# Swapping antibody side chains against ribosomal protein uL29

An arginine sat in the middle of this helical site, with two phenylalanines close by and further positive charges to one side. The target was the bacterial large ribosomal subunit protein uL29, and the binder was an antibody Fv. All structures and binding outcomes here came from computation, and none was measured.

Target sequence: MKARELQELRQGSSPQDLQEKVQDLKSELFNLRFQLATGQLENPMRIREVKKSIAQIKTILREKELRAFEQ

Starting Fv: VH: EVQLVESGGGLVQPGGSLRLSCAASGFTFNNYAIHWVRQAPGKGLEWVASIYSNIGLTYYADSVKGRFTISADTSKNTAYLQMNSLRAEDTAVYYCARNDVYAVSLYLDYWGQGTLVTVSS VL: DIQMTQSPSSLSASVGDRVTITCRASQSIDDDEAWYQQKPGKAPKLLIYSATTLQSGVPSRFSGSRSGTDFTLTISSLQPEDFATYYCQQAGGLLIWTFGQGTKVEIK

Predicted structure:
Amino acid sequence: MKARELQELRQGSSPQDLQEKVQDLKSELFNLRFQLATGQLENPMRIREVKKSIAQIKTILREKELRAFEQ
Amino acid sequence: EVQLVESGGGLVQPGGSLRLSCAASGFTFNNYAIHWVRQAPGKGLEWVASIYSNIGLTYYADSVKGRFTISADTSKNTAYLQMNSLRAEDTAVYYCARNDVYAVSLYLDYWGQGTLVTVSS
Amino acid sequence: DIQMTQSPSSLSASVGDRVTITCRASQSIDDDEAWYQQKPGKAPKLLIYSATTLQSGVPSRFSGSRSGTDFTLTISSLQPEDFATYYCQQAGGLLIWTFGQGTKVEIK
């Protein structure tokens, strides 16, 4: 996920919205793995990109949680 | 509370058939893939077959392709391994194991106790 | 198929020693690598997943690391209960599961 998109998520998305995005990406990841297993996946790099996006969003969720506790 | 219990192992002659069962409990069956992993006496672990019940996908190691069939009955939370045309080199403890199909990484977080299959004249 | 080359095949060490076991993947598997411990007569038990993440309930003396296609399991201070065989495993996004040959750890 691009840095601009991540910053928009940090500033404009609730924890619930971010959790829904993670679930959507996990479903996409499963479908990509299925396509890879059946020889239908055209862009194997998409699997890596989706994993990275999930990790980035989870980091944002942890940042929001930590700031809530620091208050 | 998560359980995977293998059964159906035993002694069988070369060329024979055997059906293994993996009974699952304590988790949502369709959220997990079930895998069979075998271990020959004194040897390492060898993946055998996988089933993704949520989409009906099955996948096999080359060593068993065409001889073994993995299946599942989701109403019974049970996976099966039908083993045909058995050979002496199929002698092993057979484990079932699971992975969360929605996890970011692929790993086997829970394993059953294993069931012994012996293929001998 | 992706091969996992695990080394050493066996080692002997004393209680308190730092033990290192390595696996090399024959091609890129990202972080889809795991480590398992198997004691005699028992099923394998997950120790490390995603190359570096410690499974819940596993002692903190176990750690995993990754450098490219090289993966390492480290036991920082070997304990008597760590006598076991250790396996690395990959799935590489291909849904084919491959294990290393195993490393038997013996206490001197």

Numbering runs sequentially along each chain. Antibody residues carry VH or VL, and residues without a chain label are the target's.

At the start, that arginine, R33, hydrogen-bonded to the backbone of VH A103 and V104 and formed a salt bridge with VL D32. VL D30, D31 and D32 all paired with K51, while CDR-H2 covered F30 and F34. Each design was built on the current lead and compared with it, beginning with the starting Fv.

## VH L106F and VL L94I

These swaps in CDR-H3 and CDR-L3 were predicted to destabilize the complex. VH F106 lay against R33, as the leucine had, and VL I94 traded a faint touch on A37 for contact with R33. A larger ring and a β-branched neighbour may have suited the arginine's surroundings poorly, though the contacts showed no obvious defect. Both were dropped.

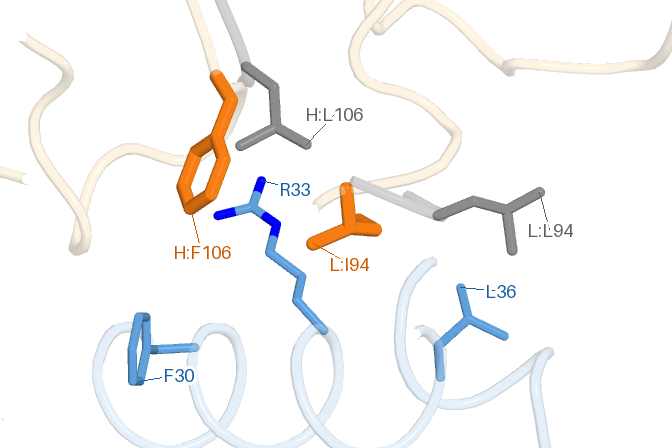
VL L94I and VH L106F near target F30, R33 and L36, with old side chains gray, new ones orange and target residues blue. In every panel, a dashed line is a polar contact in that particular model; only those that persist from model to model count as bonds in the text.

## VH Y102F

Removing this CDR-H3 hydroxyl left predicted stability about the same. The tyrosine had only grazed K26, whereas the phenylalanine rested against S27 and F30. The hydroxyl seemed dispensable, but the new contacts brought no clear benefit, so the tyrosine stayed.

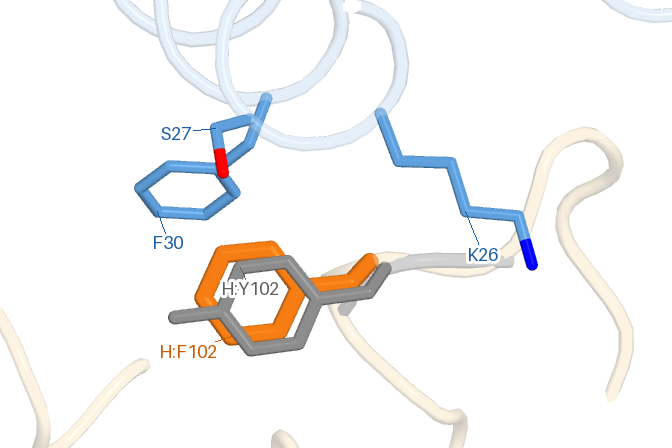
VH Y102F with target K26, S27 and F30.

## VH Y52F and VH V104N

This pairing gave a large predicted loss. VH Y52 in CDR-H2 had contacted F30, and VH V104 in CDR-H3 had nestled against K51 and I54 while its backbone bonded to R33. The variant could not be placed reliably. A polar amide plausibly fitted badly beside I54, although the missing hydroxyl could also have mattered.

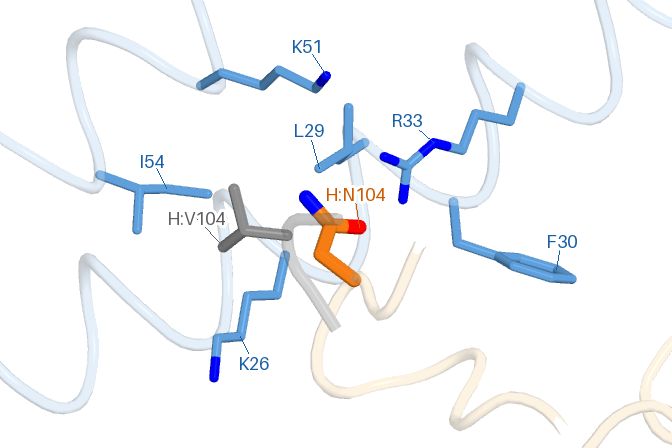
VH V104N, laid onto the earlier design's pose, with target K26, L29, F30, R33, K51 and I54.

## VH Y59V and VL D32F

The model predicted a loss for these swaps. VH Y59 in CDR-H2 had merely brushed A37, but VL D32 in CDR-L1 had bridged R33 and K51. No dependable pose emerged. Phenylalanine cannot form salt bridges, which made it the likelier cause.

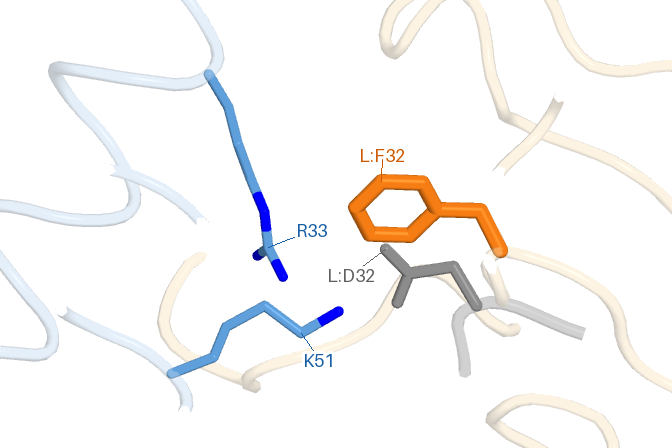
VL D32F with target R33 and K51.

## VH I55G and VH Y102G

Putting glycines into CDR-H2 and CDR-H3 was predicted to destabilize the complex. VH I55 had spanned F30 and F34, and VH Y102 had lightly touched K26. The variant's position was uncertain, but glycine would remove the nonpolar cover over both rings and could loosen both loops.

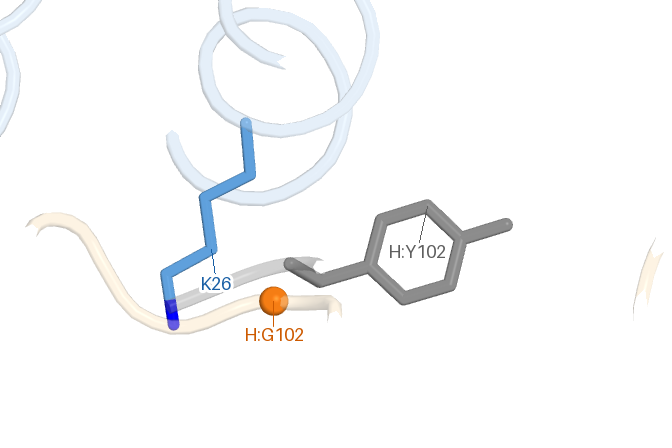
VH Y102G with target K26.

## VL G93K and VL L95I

Predicted stability hardly moved with these CDR-L3 swaps. VL K93 reached L36, where glycine had made no lasting contact, and VL I95 kept the leucine's contact with A37. Any benefit from the lysine's hydrocarbon stem may have been offset by its charge near a positive site. Neither was kept.

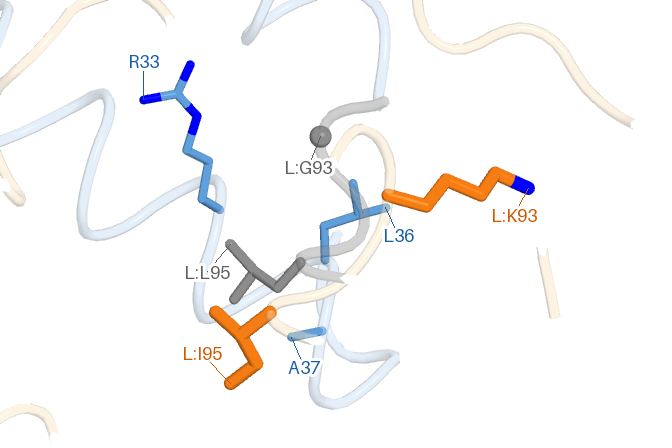
VL L95I and G93K with target R33, L36 and A37.

## VH Y102E and VL L95Y

A large predicted loss followed, and the binding geometry could not be resolved. VH Y102 had skimmed K26, and VL L95 had sat against A37. Glutamate might have paired with K26, but it also put charge near nonpolar F30, while tyrosine may have been too bulky beside A37.

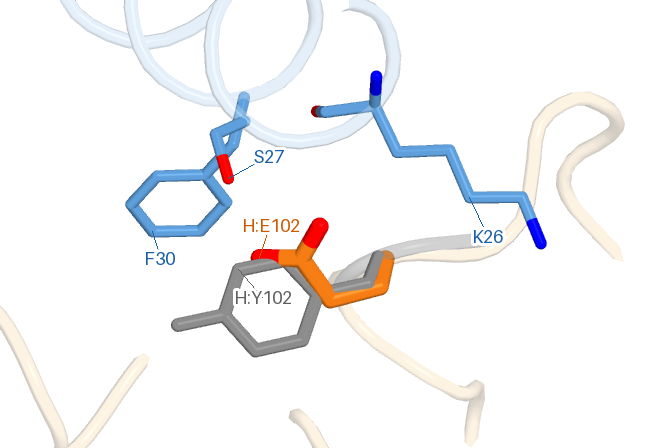
VH Y102E with target K26, S27 and F30.

## VH Y102V and VL D31N

Together these were predicted to destabilize the complex. VH V102 made fuller contact than the tyrosine, meeting K26 and F30. However, neutral VL N31 lost the aspartate's salt bridge to K51, and neighbouring VL D32 lost its bridge to R33. The weakened charge network probably outweighed the added packing.

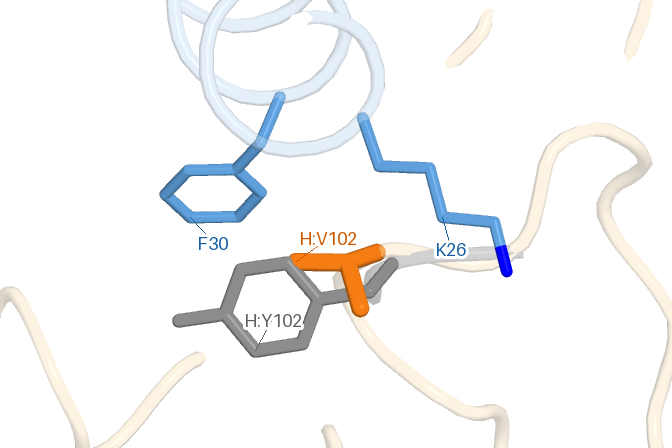
VH Y102V with target K26 and F30.

## VH Y102Q and VL D32W

The predicted loss here was large, with no trustworthy pose. Glutamine replaced the ring that had grazed K26, and tryptophan replaced the carboxylate linking R33 and K51. Both designs with an aromatic at VL 32 had now fared poorly, suggesting a need for negative charge, though each carried a second swap.

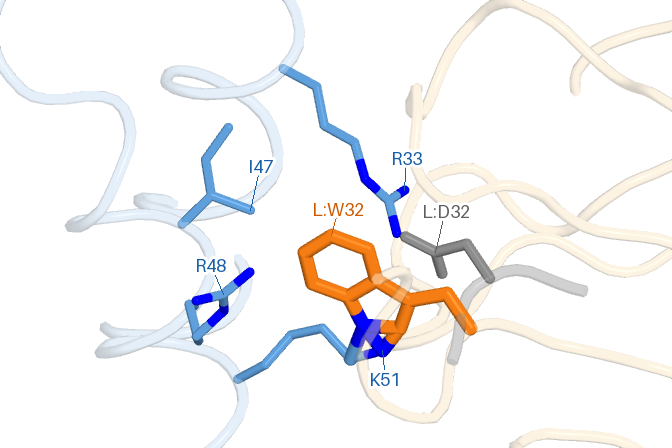
VL D32W with target R33, I47, R48 and K51.

## VL D32E and VL L94P

This combination was predicted to stabilize the complex and became the current lead. VL E32 preserved the bridges to R33 and K51 with a longer side chain. VL P94 settled against R33 and L36, where leucine had only brushed A37. Glutamate's reach may have eased the charge pairing, and proline may have stiffened CDR-L3 in a useful shape, but their contributions could not be separated.

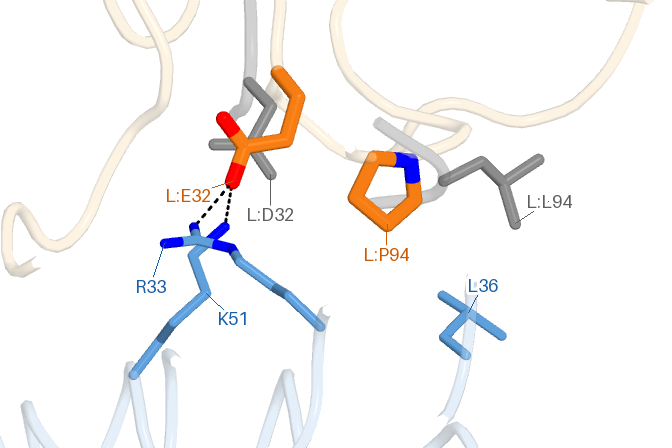
VL L94P and D32E with target R33, L36 and K51.

## VH L57A and VL L95M

These swaps brought a predicted gain, and both were carried forward. Shortening VH L57 in CDR-H2 left only a slight touch on F34. VL L95 had by then contacted F34 and A37, and methionine kept those while adding R33. Its flexible, unbranched chain may have followed the helix more closely, perhaps helped by the room alanine left near F34.

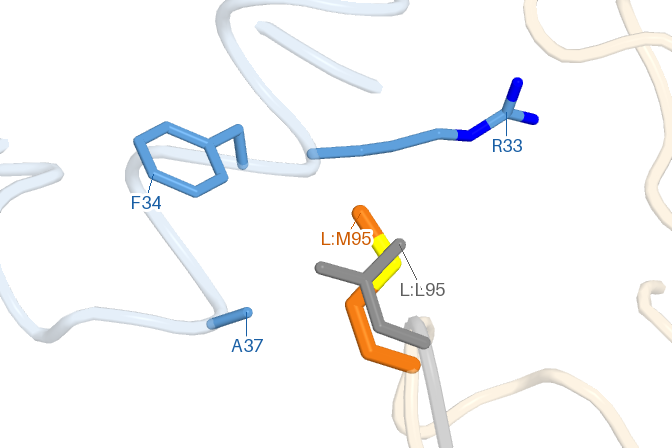
VL L95M with target R33, F34 and A37.

## VL D30P and VL P94V

The result was a predicted loss. In the current lead, VL D30 paired with R48 and K51, whereas proline there only grazed K51. VL V94 contacted A37 but gave up the proline's contacts with R33 and L36. Lost charge pairing and altered loop shapes could both have contributed.

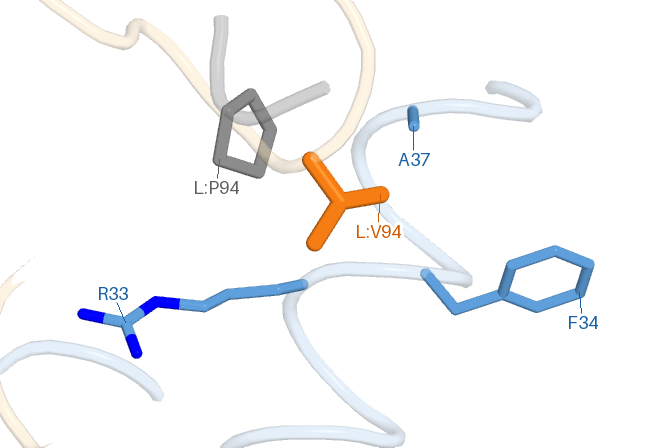
VL P94V, with the old binder laid onto the new pose, and target R33, F34 and A37.

## VL G92L

This single CDR-L3 swap was predicted to destabilize the complex. Leucine reached L36, where glycine had made no steady contact, but VL P94 lost L36 and VH N54 lost F30. New contacts of VH Y59 with F34 and VL D30 with R48 did not make up the difference. The added bulk apparently displaced a better arrangement.

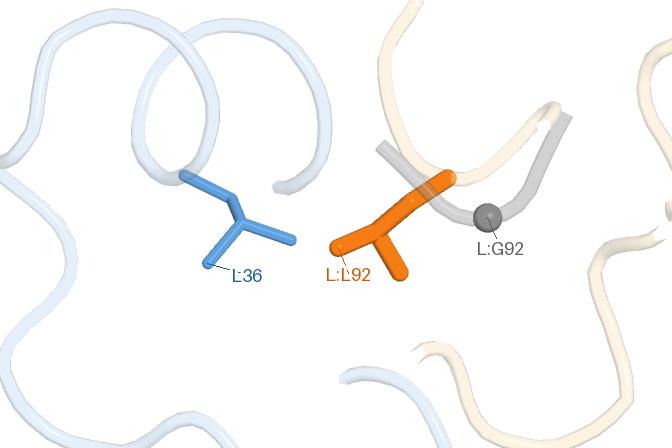
VL G92L with target L36.

## VL W97F

A smaller ring at this CDR-L3 position gave a predicted gain, making this design the current lead. Neither side chain held a steady contact with the target, but VL M95 now reached F30. The effect was presumably indirect, perhaps through repacking that let the methionine shift.

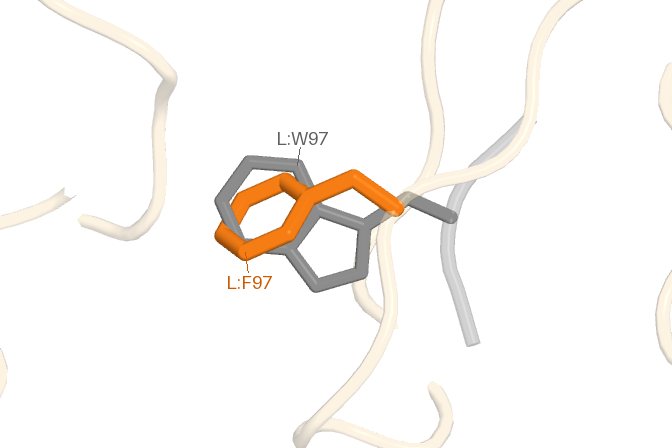
VL W97F, with no target residue close enough to be drawn.

## VH V101E and VL G92Q

These swaps were predicted to destabilize the complex severely. VH V101 in CDR-H3 had rested on F30, and VL G92 lay just within reach of L36. The variant had no reliable placement. A carboxylate against a phenyl ring was probably costly, and glutamine added bulk where leucine had already been unfavorable.

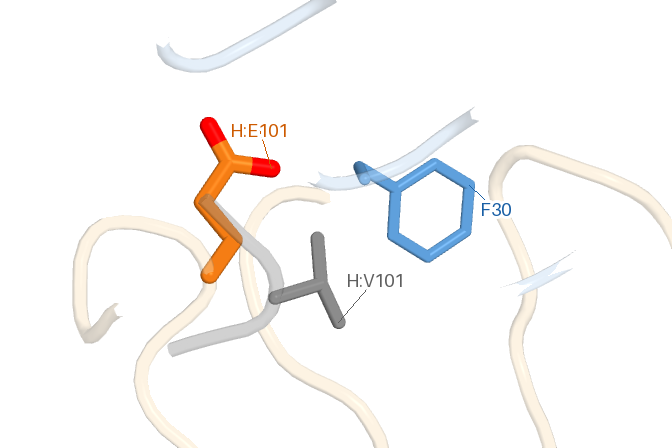
VH V101E, laid onto the earlier design's pose, with target F30.

## VL P94F and VL M95L

Changing these adjacent residues produced a large predicted loss. VL F94 kept L36 and A37 but lost the proline's contact with R33. VL L95 retained only F34, whereas methionine had also covered F30 and A37. Leucine had been tolerated there earlier, so the damage may have come from the bulky phenylalanine, the loss of proline's constraint, or the combination.

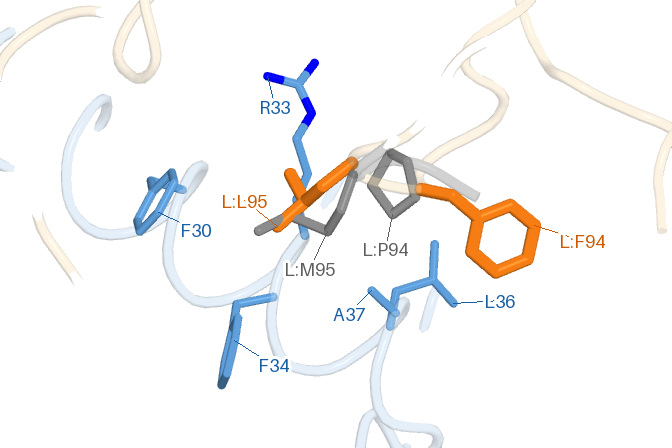
VL M95L and P94F with target F30, R33, F34, L36 and A37.

## The resulting Fv

The best design carried VH L57A with VL D32E, L94P, L95M and W97F. It showed a large predicted gain over the start, and its interface was modelled with confidence.

Final Fv: VH: EVQLVESGGGLVQPGGSLRLSCAASGFTFNNYAIHWVRQAPGKGLEWVASIYSNIGATYYADSVKGRFTISADTSKNTAYLQMNSLRAEDTAVYYCARNDVYAVSLYLDYWGQGTLVTVSS VL: DIQMTQSPSSLSASVGDRVTITCRASQSIDDEEAWYQQKPGKAPKLLIYSATTLQSGVPSRFSGSRSGTDFTLTISSLQPEDFATYYCQQAGGPMIFTFGQGTKVEIK

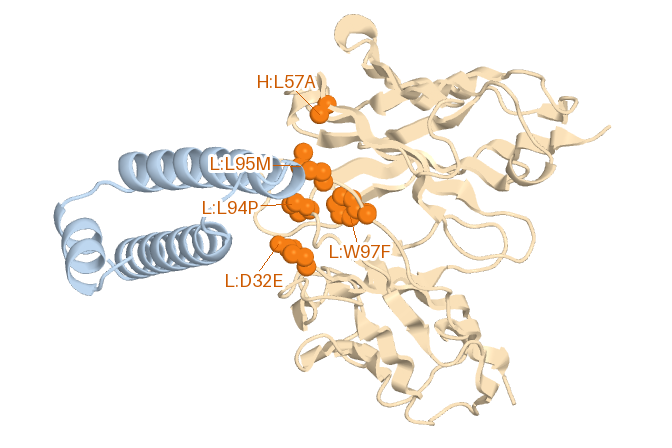
The whole final complex, with the target pale blue, the binder pale orange and side chains that differ from the start as orange spheres.

## What this target wants from a binder

The predictions favored acids facing the positive patch: VL D30 at R48, VL D31 at K51, and VL E32 between R33 and K51. R33 also bonded to the backbone of VH A103 and V104 and lay against VH L106, while the nonpolar VH V104 side chain met K51 and I54. Framework VL R66 remained near R48, a possible repulsion that went untested.

Around F30 and F34, the favored surface was largely nonpolar or aromatic. VH Y52, N54, V101 and Y102 surrounded F30, and VH I55 and VL M95 spanned both rings. VH 102 accepted either tyrosine or phenylalanine. In CDR-L3, the best predicted fit combined compact VL P94 against R33, L36 and A37 with flexible VL M95, glycine at VL 92 and phenylalanine at VL 97.

The predictions argued against removing CDR-L1 acids, putting polar groups at VH 101 or 104, stripping VH 55 to glycine, enlarging VL 92, or placing aromatics at VL 94 or 95. Most of these warnings rested on paired swaps, and only the one at VL 92 was isolated.